Biochemist: The target is SH3 domain-binding glutamic acid-rich-like protein: MSAEIQVYISGSSGSQEIKKKQQRIIMILDGIKCNYSQVDISSDSDAKDKMREIVGDPHALPPQICRGDSYCGNYEAFDEAVESETLKEFLGI

The starting minibinder is: SDEELRRKGKEKLKEFIEKLKELINAIKAGASEEKIKEIIKQAVGIEFKLMPIKKQLRKIGDKKLAKEIQDAADIFLDLFKYVKANQ

Folding the sequences together gives this model.
């Protein structure tokens, strides 16, 4: 079984910048028909801890993109992959 | 050539803007969720081709056309957020 792409997000973030980043990731992944799931950490401390463990940073904030237990990158890395036409490599697909 | 890149950027940007108008019209007409999702997928496909062009335009110093592409992408994201909030 291949590992699933998971996008860690906060549904309750007060930051407009974080909200925009989350939405752009979702929009792009939907548009390229990528199988992925969203993991909302705002009411799930276990999910937040897992995200931070995968990222390797106890202060990491969403959005973060993971493939199973492997870290793909943050929004800035995702956006760079779009601009550089390396998104499949970024996602491991 | 730089001029060919600008021409390509302008043509692809025009294609993108027309797709965004199609999306707006579908929303106003109360089109089905499936129809709207298909238009969004098509618009994402066009934006996906525009982003590398935007990067290349910035490299050659055409900040005006690159900004036009980014502004259109920002409008598309706002439309996407609107659709999701109402679906």
């Amino acid at each position: 079984m291949s590992a699933e792409i998971q996008v860690y997000i906060s549904g309750s973030s007060g930051s407009q910048e974080i909200k925009k980043k989350q939405q752009r990731i979702i929009m792009i992944l939907d548009g390229i028909k990528c199988n992925y799931s969203q993991v909302d950490i705002s009411s799930d401390s276990d999910a937040k801890d897992k995200m931070r463990e995968i990222v390797g940073d106890p202060h990491a904030l969403p959005p973060q993109i993971c493939r199973g237990d492997s870290y793909c990158g943050n929004y800035e890395a995702f956006d760079e992959a779009v601009e550089s036409e390396t998104l499949k490599e970024f996602l491991g697909i | 050539s730089d001029e060919e890149l600008r021409r390509k950027g302008k043509e692809k940007l025009k294609e993108f803007i027309e797709k965004l108008k199609e999306l707006i019209n579908a929303i106003k007409a109360g089109a089905s969720e499936e129809k709207i999702k298909e238009i969004i997928k098509q618009a994402v496909g066009i934006e996906f081709k525009l982003m590398p062009i935007k990067k290349q335009l910035r490299k050659i110093g055409d900040k005006k056309l690159a900004k036009e592409i980014q502004d259109a992408a920002d409008i598309f994201l706002d439309l996407f957020k609107y659709v999701k909030a109402n679906q």

All structures and binding effects here are computed predictions, not measurements.

I only have budget for mutants predicted to bind better. Does the binder substitution K55->E qualify?

Structural biologist: It doesn't; predicted binding drops sharply. K55 forms a salt bridge with target E80, rests against E83 and hydrogen-bonds to S84. That acidic patch probably repels glutamate, and the mutant cannot be placed reliably.

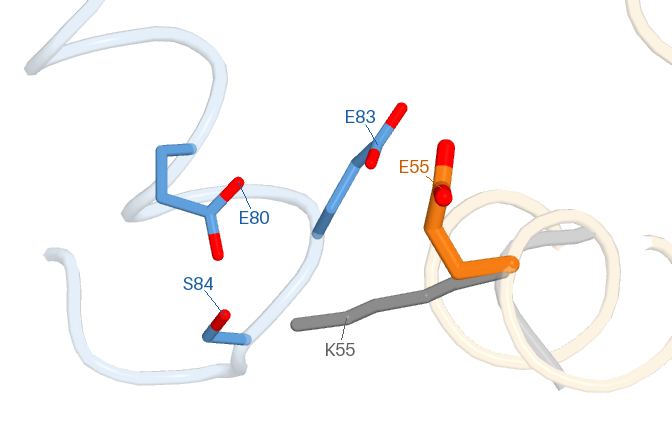
K55->E overlaid on the earlier pose, with the old side chain gray, the new one orange and target E80, E83 and S84 blue. Here and below, any dashes link polar atoms that lie close in one sampled model; the discussion ignores those that don't recur across predictions.

Biochemist: Would F80->L with K84->R be expected to raise or lower binding?

Structural biologist: Lower it greatly, most likely. F80 lies against target I26 and M27, while K84 pairs with target D30. Leucine may cover that hydrophobic surface less well, but the new pose is uncertain and either substitution could be responsible.

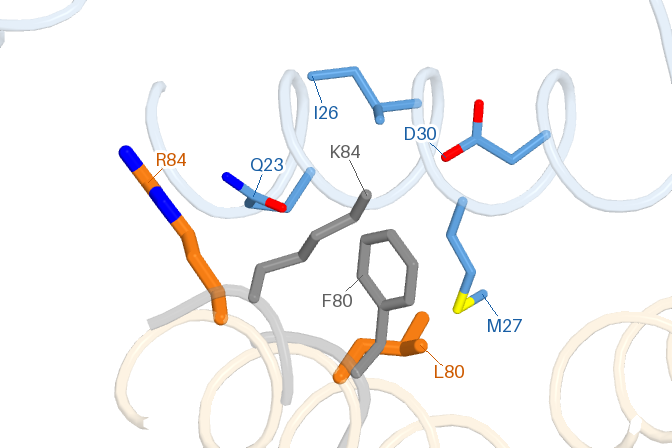
F80->L and K84->R overlaid on the earlier pose, beside target Q23, I26, M27 and D30.

Biochemist: Classify E47->Q with L77->T: is it predicted to be affinity-enhancing, affinity-reducing or neutral?

Structural biologist: Strongly affinity-reducing in the prediction, with no dependable pose. Glutamine lacks the charge that E47 offers target R24. Threonine, small and polar, probably cannot match L77's fit against target K20, Q23, R24 and M27.

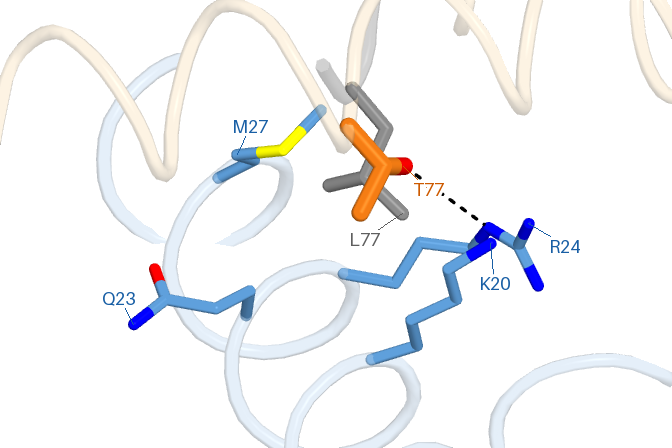
L77->T beside target K20, Q23, R24 and M27.

Biochemist: Does K41->Q with F80->W qualify for my budget?

Structural biologist: It qualifies; predicted binding goes up, making this the incumbent, our best so far. Q41 settles against target G31 and K33, which lysine only grazes. W80 adds target Q23 to its I26 and M27 contacts, and binder P52 reaches target E83. Broader packing may explain the gain, though neither substitution is isolated.

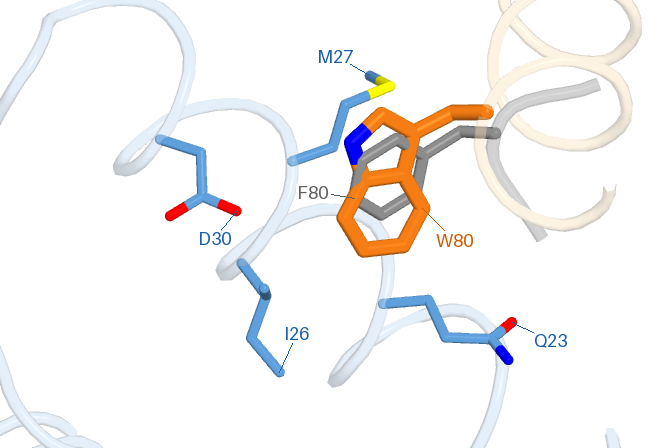
F80->W beside target Q23, I26, M27 and D30.

Biochemist: Relative to the incumbent, should K55->H raise or lower binding?

Structural biologist: Lower it substantially, by prediction. Histidine touches and hydrogen-bonds to target E83 but loses E80 and S84, and binder Q41 slips off target G31. Histidine is shorter and mostly uncharged, so both mutants here suggest that lysine's reach and charge matter.

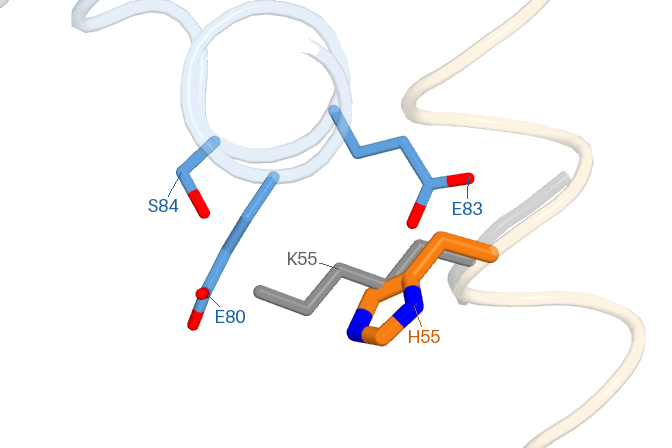
K55->H beside target E80, E83 and S84.

Biochemist: How would you classify E47->P with D74->L?

Structural biologist: Severely affinity-reducing, as modelled. E47 and D74 form salt bridges with target R24 and K20 respectively, and both charges disappear. Proline may also distort the binder's second helix, though no trustworthy pose emerges.

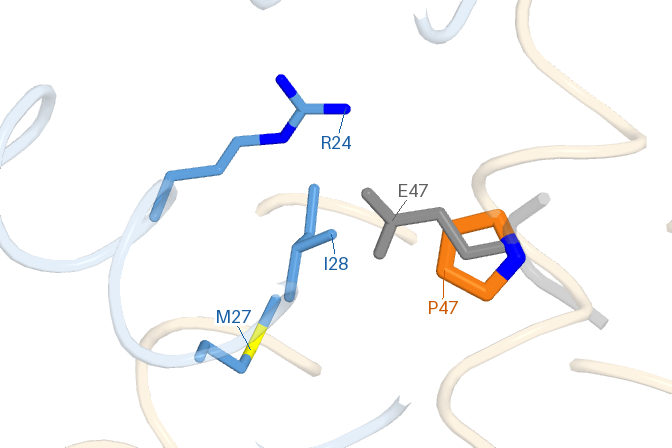
E47->P overlaid on the earlier pose, beside target R24, M27 and I28.

Biochemist: Is F76->L worth my budget?

Structural biologist: It is; computed binding rises, and L76 carries forward. Both side chains touch target M27, so the contacts don't explain the gain. The smaller leucine may simply fit more comfortably.

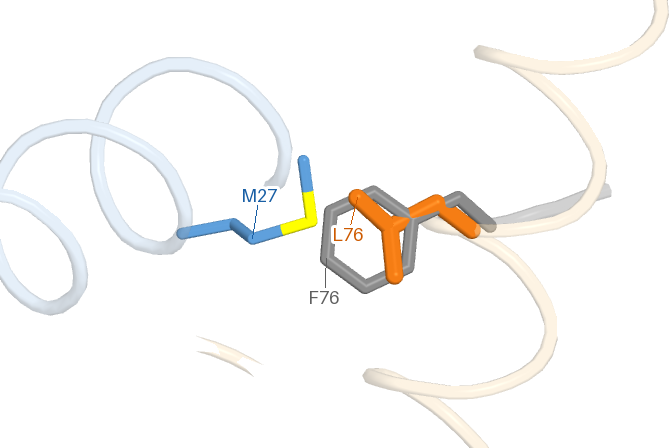
F76->L beside target M27.

Biochemist: Which way would R58->L with L76->F move binding?

Structural biologist: Far down, the prediction says. R58 forms a salt bridge with target E83, whereas leucine finds no lasting partner. F76 still touches target M27 but undoes the previous improvement, so both substitutions may contribute.

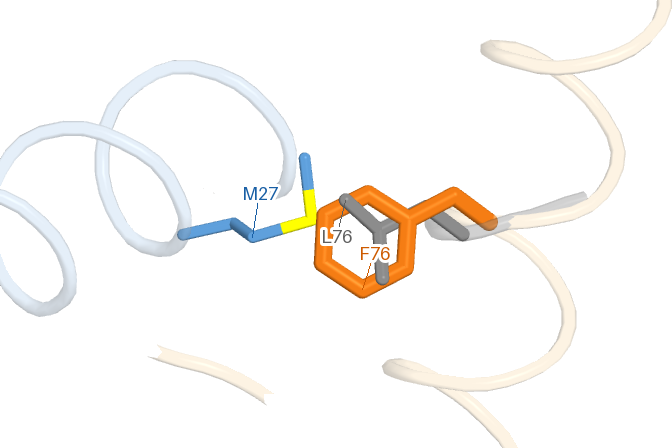
L76->F beside target M27.

Biochemist: Classify W80->F with K81->I.

Structural biologist: Affinity-enhancing by prediction, and the new incumbent. F80 retains target Q23, I26 and M27, suggesting that tryptophan's bulk is unnecessary. I81 touches target Q23, as lysine does, and target K20 switches its salt bridge from binder D74 to D78. Neither substitution can take sole credit.

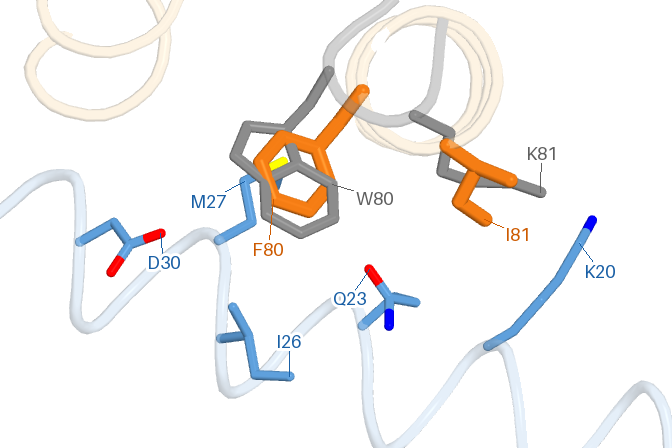
W80->F and K81->I beside target K20, Q23, I26, M27 and D30.

Biochemist: Does E47->T with M51->R make the budget?

Structural biologist: It doesn't; modelled binding goes down. Threonine gives up the salt bridge to target R24. R51 keeps methionine's packing against target V82 and E83 and pairs with E83, but brings positive charge near R24. Binder K55 also loses target E80. These costs apparently outweigh new contacts at binder Q41.

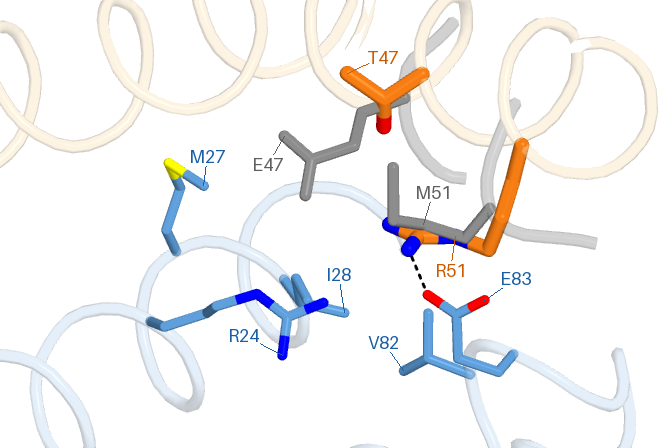
E47->T and M51->R beside target R24, M27, I28, V82 and E83.

Biochemist: Would you expect L77->F with I81->V to raise or lower binding?

Structural biologist: Lower it, I expect. F77 keeps target K20, Q23 and R24 but loses M27, and the shorter V81 scarcely reaches target Q23. Binder D78 also loses its salt bridge to target K20. The ring may suit this surface less well than leucine.

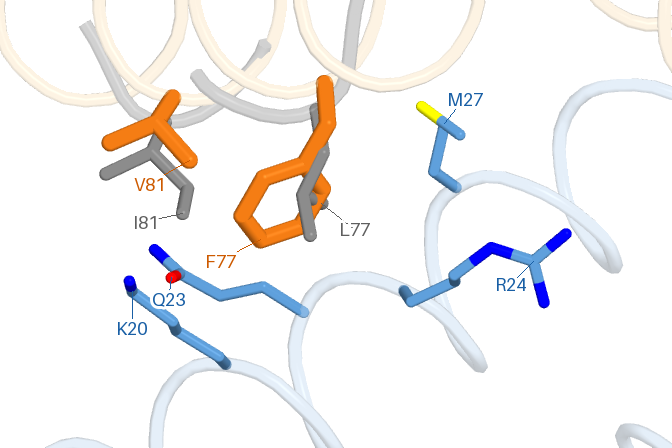
L77->F and I81->V beside target K20, Q23, R24 and M27.

Biochemist: What class does D71->E fall into?

Structural biologist: Neutral, as computed, so the incumbent stays. Neither side chain holds a contact with the target, and the charge is unchanged.

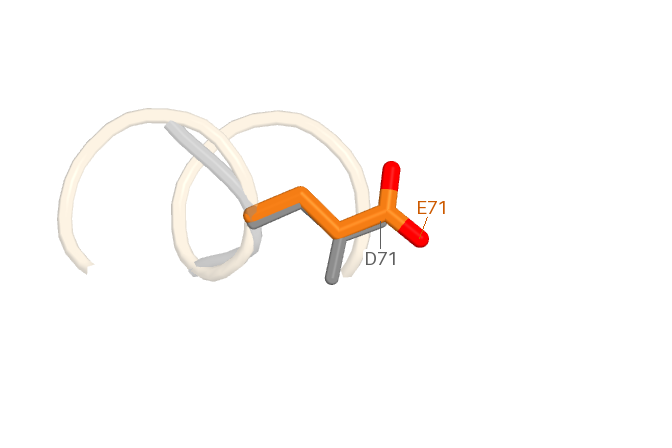
D71->E, with no target residue near enough to draw.

Biochemist: Should I spend on F48->S with L76->P?

Structural biologist: No; predicted binding falls steeply, and the binder's placement becomes uncertain. F48 sits against hydrophobic target I32, V82 and L87, which serine is probably too small and polar to cover. Proline replaces a leucine touching target M27 and may disrupt the binder's third helix.

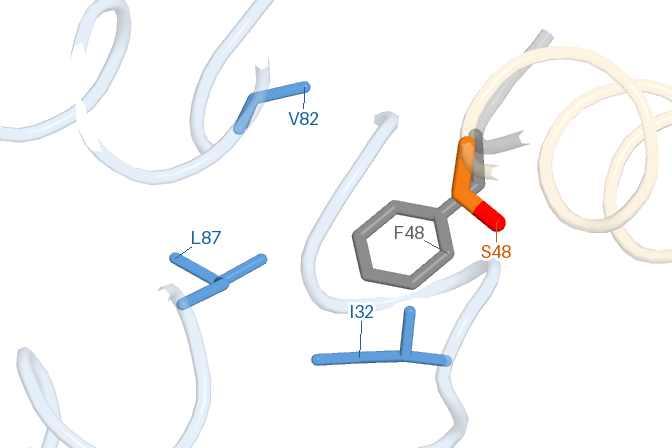
F48->S beside target I32, V82 and L87.

Biochemist: Would F48->Y with I81->V raise or lower binding?

Structural biologist: Neither; predicted binding is about level, and the incumbent stands. Y48 loses target I32 but keeps V82 and L87, while V81 maintains the contact with target Q23 this time. These conservative substitutions seem tolerated together.

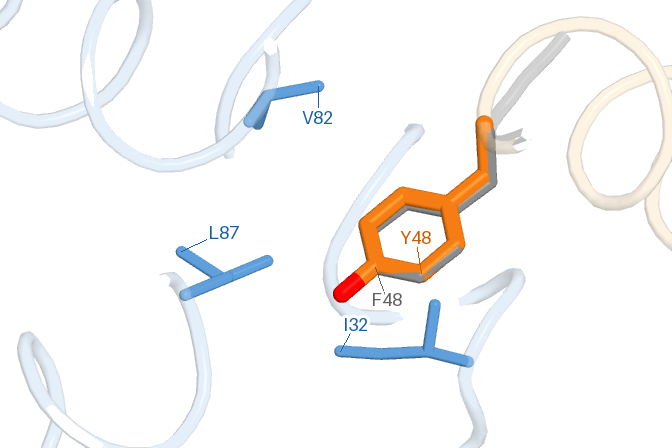
F48->Y beside target I32, V82 and L87.

Biochemist: Classify the mutant with M51->E and L77->F.

Structural biologist: Markedly affinity-reducing, by prediction. E51 gains a salt bridge to target R24 but approaches the like-charged E83. Lying between opposite charges, this position probably prefers a neutral side chain. F77 preserves leucine's contacts here, yet binder L76 loses target M27 and binder D78 loses target K20, so the cause may be shared.

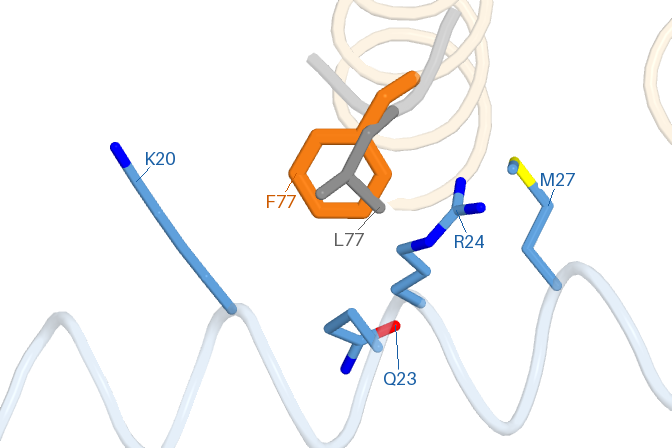
L77->F beside target K20, Q23, R24 and M27.

Biochemist: Does P52->Y with L77->D qualify?

Structural biologist: It doesn't; computed binding is much weaker. Y52 touches target E85 just as proline does. D77 trades leucine's broad packing for a salt bridge to target R24, probably a poor exchange. Binder V44 and D78 also lose target I28 and K20 respectively.

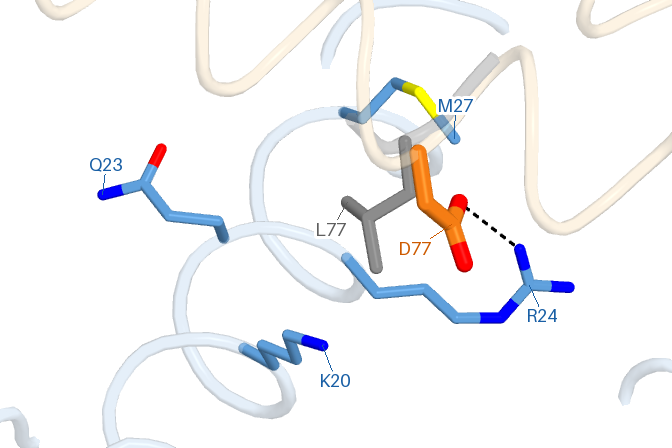
L77->D beside target K20, Q23, R24 and M27.

Biochemist: Against the incumbent, would F48->L with K54->A raise or lower binding?

Structural biologist: Raise it, the prediction says, and both substitutions carry forward. Of phenylalanine's partners, L48 keeps only target V82, and A54 gives up a salt bridge to target E83. Binder M51 and L77 lose target E83 and M27 respectively. Binder Q41 does gain a hydrogen bond to target D30's backbone and contact with G31, but so do some poorer mutants. The contacts leave this gain unexplained.

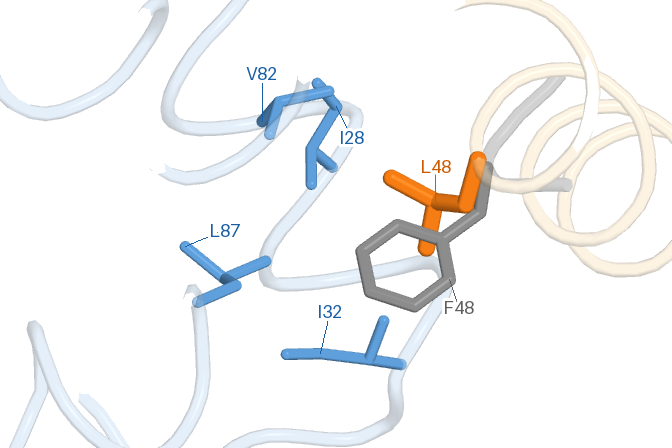
F48->L beside target I28, I32, V82 and L87.

Biochemist: How do you classify L76->F with F80->Y?

Structural biologist: Neutral in the prediction, so neither is kept. F76 still meets target M27. Y80 keeps that same partner and hydrogen-bonds to target D30, but gives up Q23 and I26. Binder L77 regains target M27 while binder Q41 loses its hydrogen bond, so gains and losses may cancel.

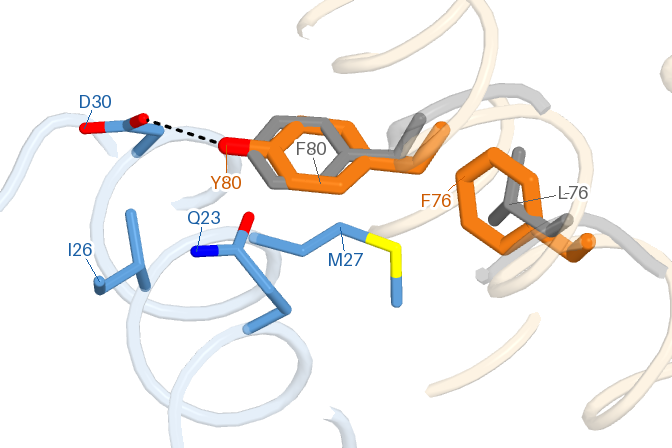
L76->F and F80->Y beside target Q23, I26, M27 and D30.

Biochemist: Does Q41->H earn a place in my budget?

Structural biologist: It doesn't; predicted binding is flat. The backbone hydrogen bond moves from target D30 to G31, and the packing from G31 to K33. Binder E38 also pairs with target K33, with no evident net benefit.

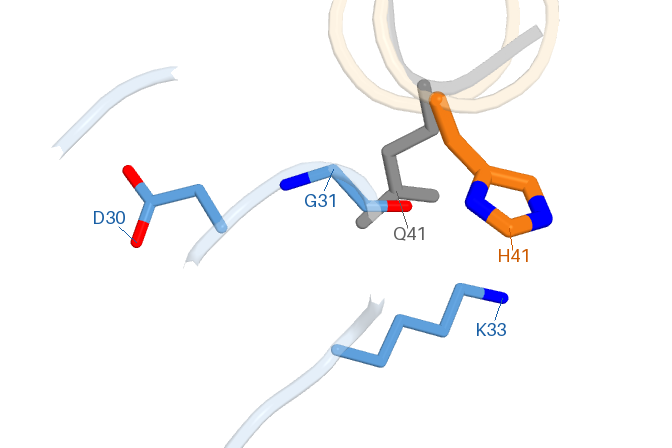
Q41->H beside target D30, G31 and K33.

Biochemist: Which design comes out best overall?

Structural biologist: The incumbent, carrying K41->Q, F48->L, K54->A, F76->L and K81->I, is predicted to bind far better than the start, with a confidently modelled interface. Its sequence is: SDEELRRKGKEKLKEFIEKLKELINAIKAGASEEKIKEIIQQAVGIELKLMPIAKQLRKIGDKKLAKEIQDAADILLDLFIYVKANQ

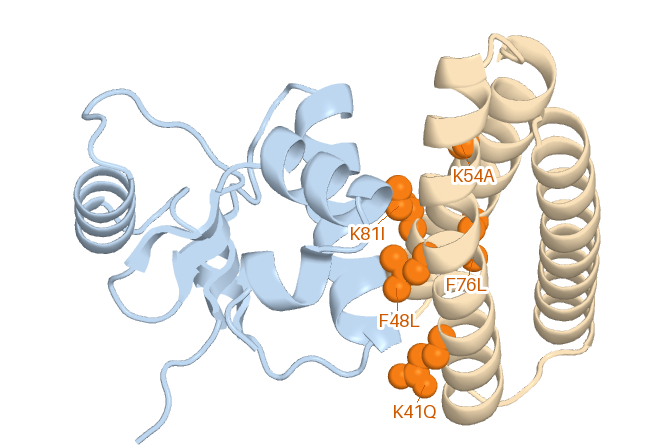
The final complex, with the target pale blue, the binder pale orange and side chains that differ from the start as orange spheres.

Biochemist: So what does this target want from a binder?

Structural biologist: The predictions favor two helices presenting a hydrophobic face bordered by complementary charges. Binder V44, L76 and F80 gather around target M27, binder L77 and I81 lie by target Q23, and binder L48 and M51 cover target V82. More bulk is not necessarily better: leucine serves well at 48, 76 and 77, while 80 seems to prefer an aromatic ring.

At the edges, they favor positive K55 and R58 facing target E80 and E83, and acidic E47 and D78 facing target R24 and K20. Binder position 41 accepts glutamine or histidine, each hydrogen-bonding to the target's backbone.

The clearest thing to avoid is replacing K55. Paired substitutions also argue, less directly, against removing E47, putting a charge at 51, using polar or aromatic residues at 77, or placing proline at 47 or 76.